# Nanobody substitutions against a Cupriavidus phage integrase central domain-containing protein

The target was the phage integrase central domain-containing protein from Cupriavidus.

Target sequence: MYQKDQDRIFKMVADEYLAEKEGQWTVKSAKHNRQLLHDHLYPAIGHRIMLSLSETDYQAILDRLCDNGMYETARKLRTRIHHVVAFAVEKGYASPSDLPFSPQRPLRA

Starting nanobody, numbered sequentially along the chain: QVQLQESGGGLVQPGGSLRLSCAASGSTSTFDFMGWYRQPPGKQREWVATIWSDGDIFYADSVKGRFAISRDNAKNTVYLQMNDLKPEDTAVYYCNALLNLRFSWGQGTQVTVSS

This is the structural model for those sequences.
Amino acid sequence: MYQKDQDRIFKMVADEYLAEKEGQWTVKSAKHNRQLLHDHLYPAIGHRIMLSLSETDYQAILDRLCDNGMYETARKLRTRIHHVVAFAVEKGYASPSDLPFSPQRPLRA
Amino acid sequence: QVQLQESGGGLVQPGGSLRLSCAASGSTSTFDFMGWYRQPPGKQREWVATIWSDGDIFYADSVKGRFAISRDNAKNTVYLQMNDLKPEDTAVYYCNALLNLRFSWGQGTQVTVSS
Repeated sequence: MYQKDQDRIFKMVADEYLAEKEGQWTVKSAKHNRQLLHDHLYPAIGHRIMLSLSETDYQAILDRLCDNGMYETARKLRTRIHHVVAFAVEKGYASPSDLPFSPQRPLRA
Repeated sequence: QVQLQESGGGLVQPGGSLRLSCAASGSTSTFDFMGWYRQPPGKQREWVATIWSDGDIFYADSVKGRFAISRDNAKNTVYLQMNDLKPEDTAVYYCNALLNLRFSWGQGTQVTVSS
């Protein structure tokens, strides 16, 4: 059974993404991006199998930040989430149809 | 090949404490993570806490501040200290571990919180 791509845990993929990208960022930006995921994603979904997550799951996290007045944090996190899943697609862990917040996806919520 | 064995469950009154242990055998490798899940009566299994090989620790909101996960790498054992127990904490508690993209699960240990 092929469980590698289906059983990949969100935090493991996101940590791999951060490790591959942090050399392209300033030290400050790399620290900020890592902290952003650690503080706002990993407590809620870090333990989840990545392919079990839906756009609704990601949106609920963003909504909570907005409810707390953290609009800029939510905006930055939305971008990071998209890039983490895009990284997963490039690695073959996910398909392009799994990309959240894409204009090509129906968003009738 | 990896085998997980939980212990430390039992019957306790509300407000009491229990400490669960989960010993791993069949591997000397460091697990990517070890964690605790629970299955309340008639409900789906739910995540409780995770401790990662990089040292990160996360808790479900329902247990944060009352439960503490820890690990003894020398013994390949993970612990769950459960304080201020409530009737809704009643469940079969399962340990799991992730190694080489494979999950291993324990058999579960019953925790019952009842007055």

All structures and binding effects reported here were predicted by computation, and none was measured.

## D56E/F103H

D56E/F103H was predicted to diminish binding sharply, and the starting design remained the parent. In that design, CDR2 Asp56 lay against target Lys11, formed a salt bridge with it and hydrogen-bonded to target His38, while CDR3 Phe103 rested on target Ile9. The variant could not be placed reliably, so the longer acid and the more polar ring could not be judged separately.

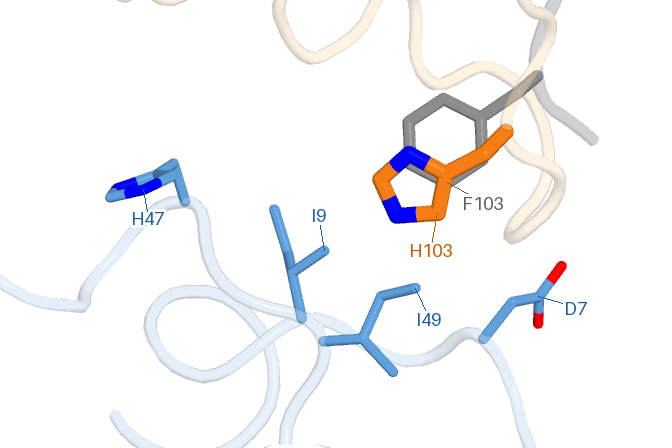
F103H near target Asp7, Ile9, His47 and Ile49, with the old side chain in gray, the new one in orange and target residues in blue. These views use one predicted model apiece and draw its polar contacts as dashes; the description keeps to bonds found in a majority of the models.

## W52F/L101N

With W52F/L101N, the modelled interface improved greatly, and this design became the parent. In CDR2, Trp52 had covered target Ile9, Lys11 and Met12; the smaller Phe52 kept Ile9 and Lys11. In CDR3, Leu101 had grazed target Lys4, Asp7, Arg8 and Met12, and Asn101 grazed Gln6, Asp7 and Arg8. Binder Phe103 also reached target Ile49. A compact ring may have fitted better, and an amide may have suited the polar edge of the site, but neither substitution was tested alone.

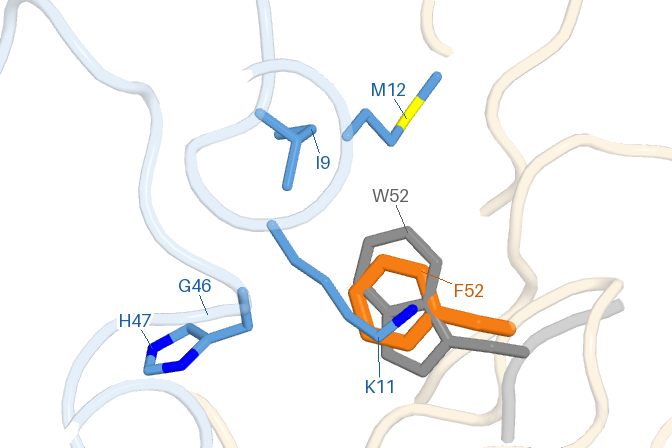
W52F with target Ile9, Lys11, Met12, Gly46 and His47.

## F33D/D56E

F33D/D56E was expected to hurt considerably and was not kept. CDR1 Phe33 had packed against target Ile9, and binder Asp56 had engaged target Lys11 and His38. No dependable binding geometry emerged. A carboxylate beside a hydrophobic isoleucine may have been costly, although Glu56 could equally have been responsible.

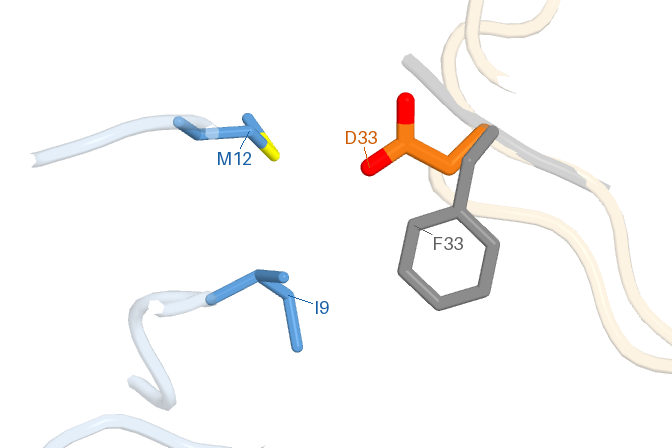
F33D laid onto the parent's pose, with target Ile9 and Met12.

## F33Y

F33Y was predicted to boost binding substantially and was carried forward. Binder Tyr33 preserved the packing of Phe33 against target Ile9 and added contact with target His47. The hydroxyl plausibly offered a more polar edge to the histidine, although no hydrogen bond was identified.

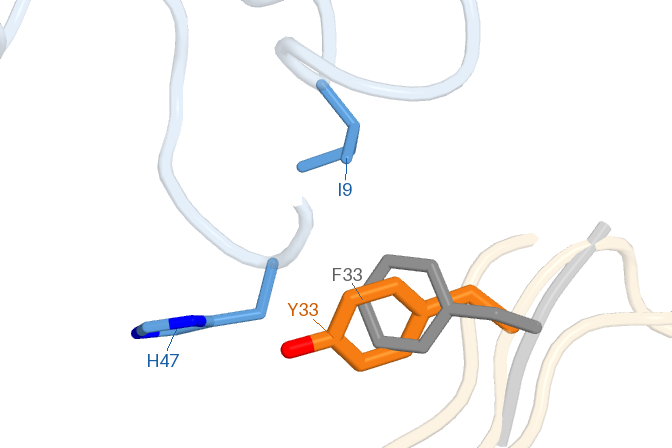
F33Y with target Ile9 and His47.

## D56Q/N101Q

The modelled interface deteriorated markedly with D56Q/N101Q, leaving the parent unchanged. Binder Gln56 still lay against target Lys11 but lacked the salt bridge and the His38 hydrogen bond of Asp56. Gln101 packed against target Arg8, where Asn101 had only brushed Asp7 and Arg8. Losing the polar interactions at position 56 was a likely cost, though the two effects were not separated.

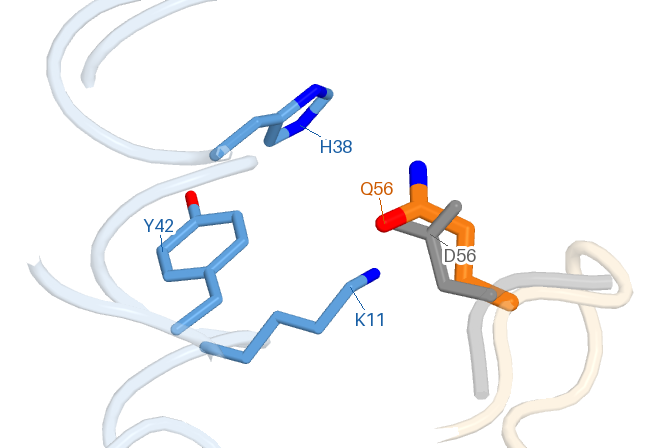
D56Q with target Lys11, His38 and Tyr42.

## Y33F/D54S

Y33F/D54S was predicted to diminish binding severely and was discarded. It removed the hydroxyl from binder Tyr33, which contacted target Ile9 and His47, and the charge from CDR2 Asp54, which paired with target Lys11 while lying near the like-charged Asp15. The resulting complex was too uncertain to interpret. Reversing the favorable F33Y could alone have caused a large loss, so the effect of Ser54 stayed unknown.

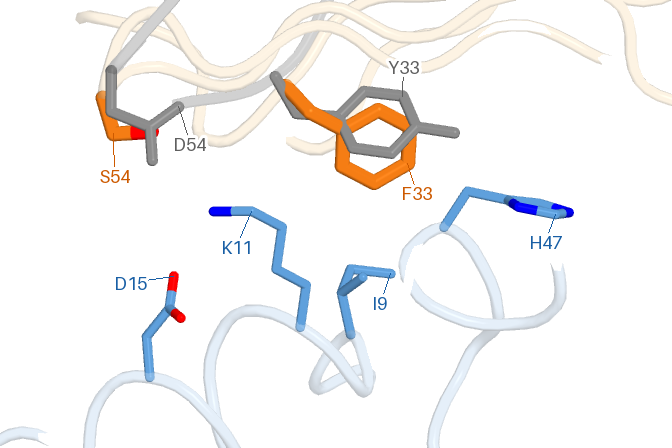
Y33F/D54S with target Ile9, Lys11, Asp15 and His47.

## F52Y

F52Y was expected to hurt, and Phe52 was retained. In the model of the current parent, binder Phe52 touched target Met12 as well as Ile9 and Lys11. Tyr52 lost Met12 but hydrogen-bonded to the backbone of target Gly46 and His47, and binder Phe58 picked up target His38. The new bonds may not have repaid the cost of removing water from the hydroxyl and shifting the ring.

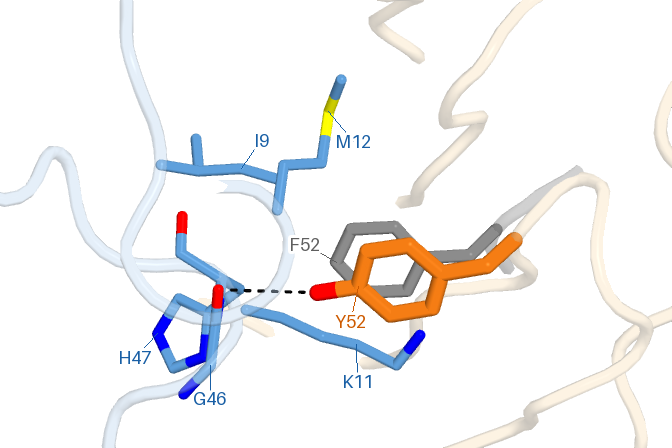
F52Y with target Ile9, Lys11, Met12, Gly46 and His47.

## D54E

The modelled interface deteriorated with D54E, which was not adopted. Like Asp54, binder Glu54 formed a salt bridge with target Lys11 and sat close to target Asp15, so the contacts did not explain the loss. The longer, more flexible side chain may have been harder to hold in position.

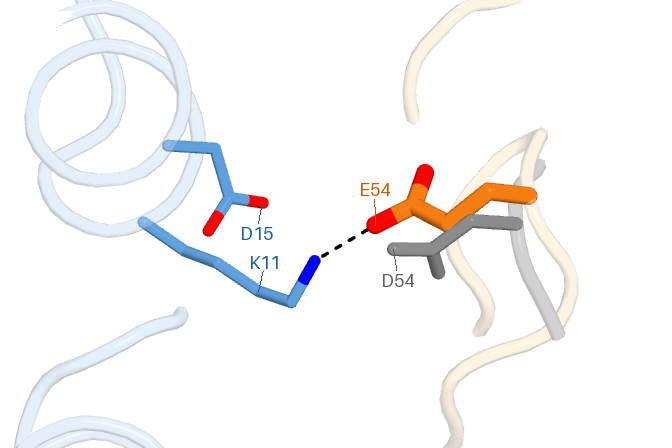
D54E with target Lys11 and Asp15.

## Y33Q/F58W

Y33Q/F58W was predicted to diminish binding greatly, and the parent stood. Binder Tyr33 had met target Ile9 and His47, while CDR2 Phe58 had nestled against target Lys11, Tyr42 and Pro43. The variant had no convincing placement on the target. The larger indole may have crowded that surface, but a contribution from Gln33 could not be excluded.

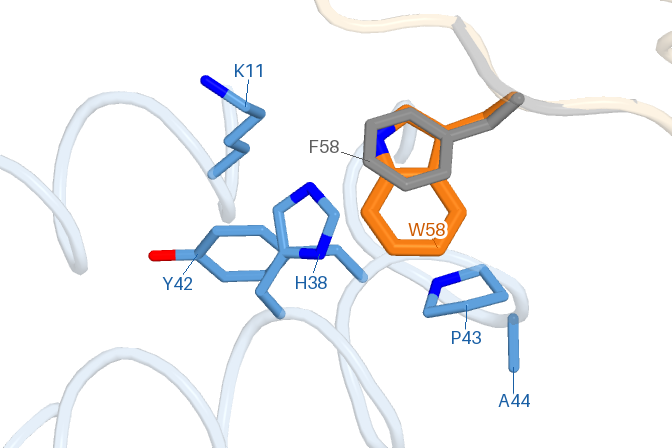
F58W laid onto the parent's pose, with target Lys11, His38, Tyr42, Pro43 and Ala44.

## D56S/N101S

D56S/N101S was expected to hurt and was set aside. Binder Ser56 only skimmed target Lys11 and His38, forfeiting the salt bridge and hydrogen bond of Asp56. Ser101 settled against target Gln6 in place of the light contact of Asn101 with Asp7 and Arg8, and binder Phe58 gained target His38. The added packing apparently did not make up for the missing carboxylate.

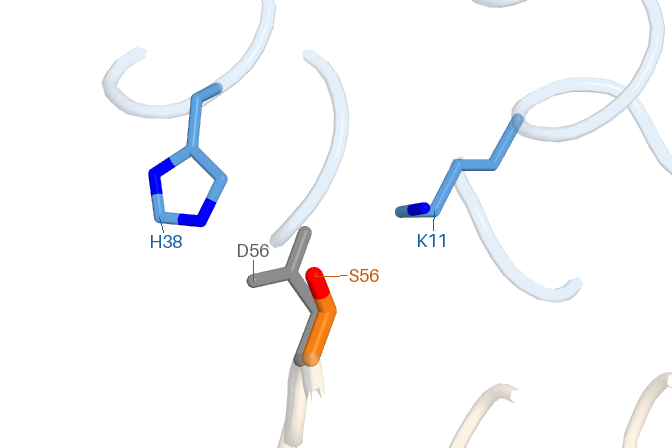
D56S with target Lys11 and His38.

## D32S

D32S left predicted binding essentially unchanged, and the parent kept Asp32. This CDR1 position packed against target Met12 with either residue. Because methionine is uncharged, the contact probably had little need of the carboxylate.

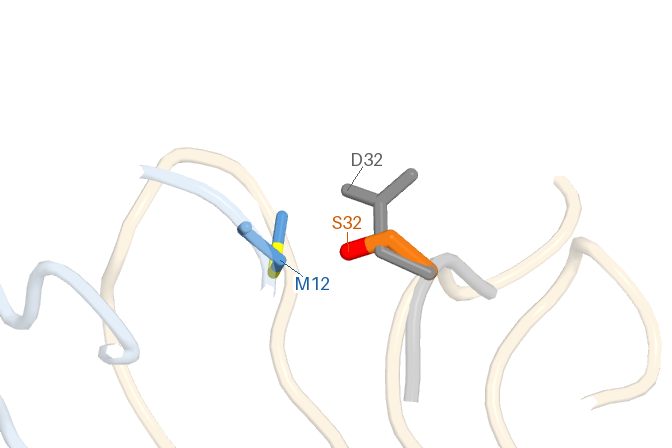
D32S with target Met12.

## D56M/N101D

With D56M/N101D, the modelled interface deteriorated sharply, and neither substitution was kept. Binder Met56 packed against target Lys11 and His38 but lost the salt bridge and hydrogen bond of Asp56. Asp101 turned the glancing contact of Asn101 with target Arg8 into a salt bridge. The result suggested that an ion pair at the periphery could not replace the polar interactions at position 56, although Asp101 was not assessed alone.

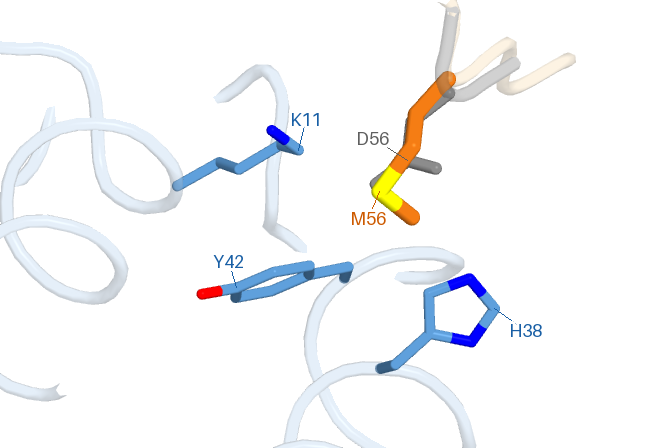
D56M with target Lys11, His38 and Tyr42.

## Y33N

Y33N was expected neither to help nor to hurt, and Tyr33 stayed in the parent. Whereas the tyrosine packed against target Ile9 and His47, binder Asn33 scarcely reached Ile9, and CDR3 Leu98 lost its contact with target Met12. The contacts did not account for this tolerance. Since tyrosine had outperformed phenylalanine, a neutral polar group may have mattered more here than an aromatic ring.

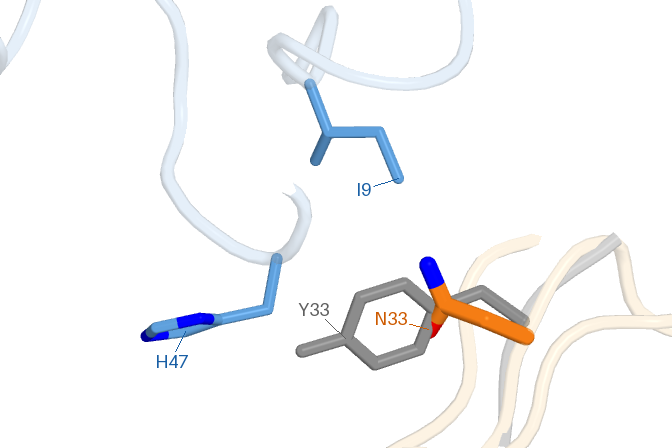
Y33N with target Ile9 and His47.

## D56S/F103Y

D56S/F103Y was predicted to diminish binding heavily and was dropped. Binder Asp56 had bonded to target Lys11 and His38, and Phe103 had lain against target Ile9 and Ile49. No trustworthy pose was obtained. The loss exceeded that of D56S/N101S, hinting that a hydroxyl was poorly suited to the hydrophobic surface of these isoleucines.

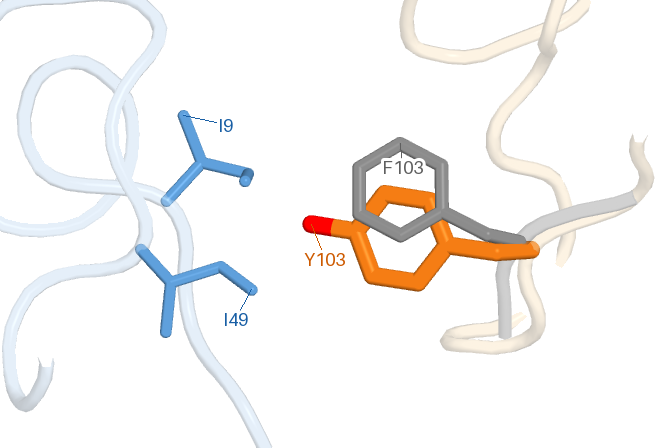
F103Y laid onto the parent's pose, with target Ile9 and Ile49.

## D56S

D56S alone was expected to hurt, so Asp56 was retained. The short, neutral binder Ser56 made only faint contact with target Lys11 and His38, without the aspartate's salt bridge or hydrogen bond. This design isolated the value of Asp56. Its loss resembled that of D56S/N101S and was milder than that of D56S/F103Y, suggesting that Ser101 had mattered little and that Tyr103 had added a penalty.

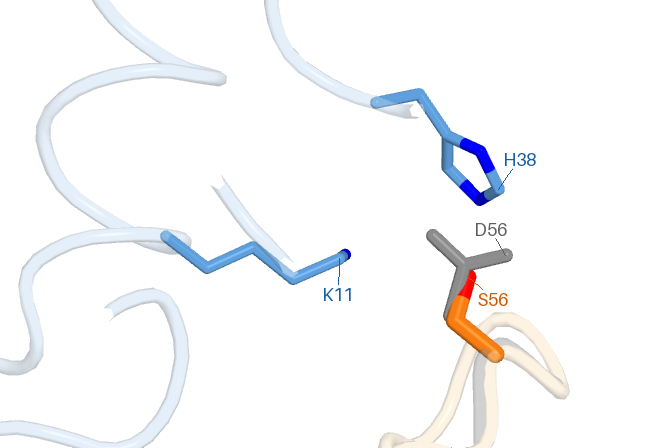
D56S on its own, with target Lys11 and His38.

## F52L

The modelled interface deteriorated drastically with F52L, and the parent was kept. Binder Phe52 had spanned target Ile9, Lys11 and Met12, whereas the leucine variant yielded no credible arrangement of the complex. Hydrophobicity alone therefore seemed insufficient, perhaps because a branched side chain could not cover this surface as a flat ring did.

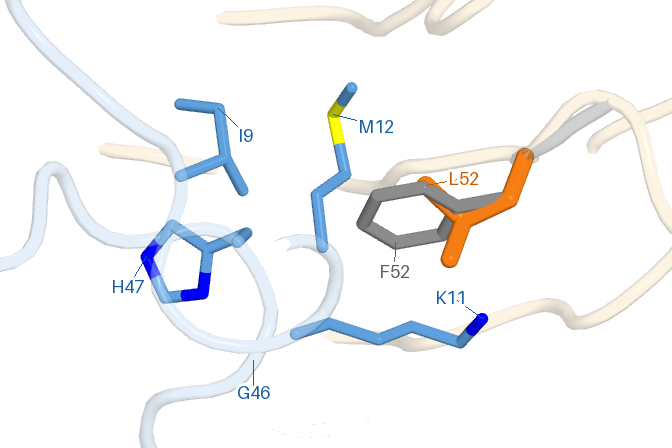
F52L laid onto the parent's pose, with target Ile9, Lys11, Met12, Gly46 and His47.

## F52W/D54E

F52W/D54E was predicted to diminish binding strongly and was not carried forward. It altered both the packing of binder Phe52 on target Ile9, Lys11 and Met12 and the acid paired with Lys11 at position 54. The variant's contacts could not be resolved with confidence. D54E alone had been less damaging, suggesting that the bulkier tryptophan added to the loss.

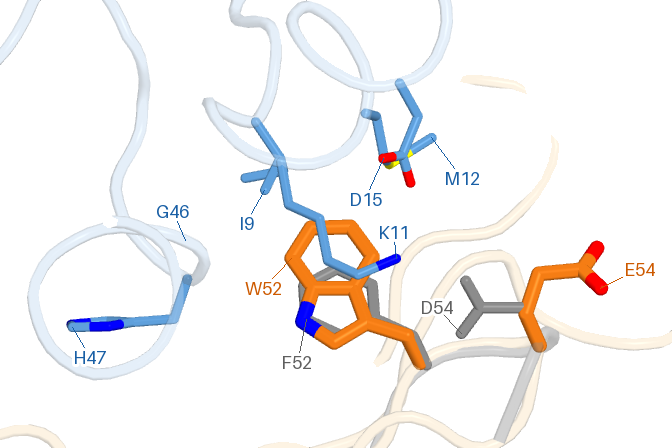
F52W/D54E laid onto the parent's pose, with target Ile9, Lys11, Met12, Asp15, Gly46 and His47.

## Final design

The best design carried F33Y/W52F/L101N. Its interface was modelled with confidence, and it was predicted to boost binding greatly over the starting nanobody.

Final sequence: QVQLQESGGGLVQPGGSLRLSCAASGSTSTFDYMGWYRQPPGKQREWVATIFSDGDIFYADSVKGRFAISRDNAKNTVYLQMNDLKPEDTAVYYCNALLNNRFSWGQGTQVTVSS

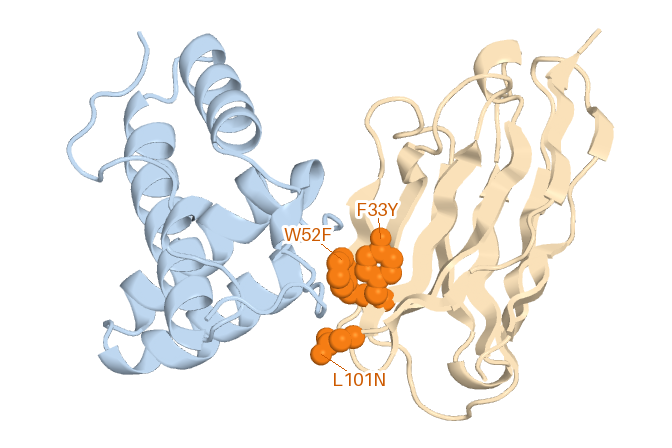
The final complex, with the target in pale blue, the binder in pale orange and side chains that differ from the start as orange spheres.

## What the predictions favored

The predictions favored a binder that surrounded target Lys11 with short acids and compact aromatic rings. Binder Asp54 and Asp56 both paired with this lysine, and Asp56 also hydrogen-bonded to target His38. Glutamate at 54 and serine at 56 each diminished predicted binding, and every paired substitution that replaced Asp56 also fared worse. Phenylalanine was preferred at binder position 52, against target Ile9, Lys11 and Met12, over tyrosine, leucine and probably tryptophan.

Binder Phe58, against target Lys11, Tyr42 and Pro43, and Phe103, against Ile9 and Ile49, appeared worth preserving, although they were changed only in pairs. Framework Trp47 on target His47 and CDR3 Leu98 on target Met12 completed the interface and were never varied. Binder position 33 favored tyrosine or asparagine over phenylalanine, position 32 accepted aspartate or serine, and the peripheral position 101 showed no separable preference.

Overall, the predictions argued against lengthening or neutralizing the acids at Lys11, adding polar groups to the rings at 52 and 103, and trading established interactions for new hydrogen bonds or peripheral salt bridges.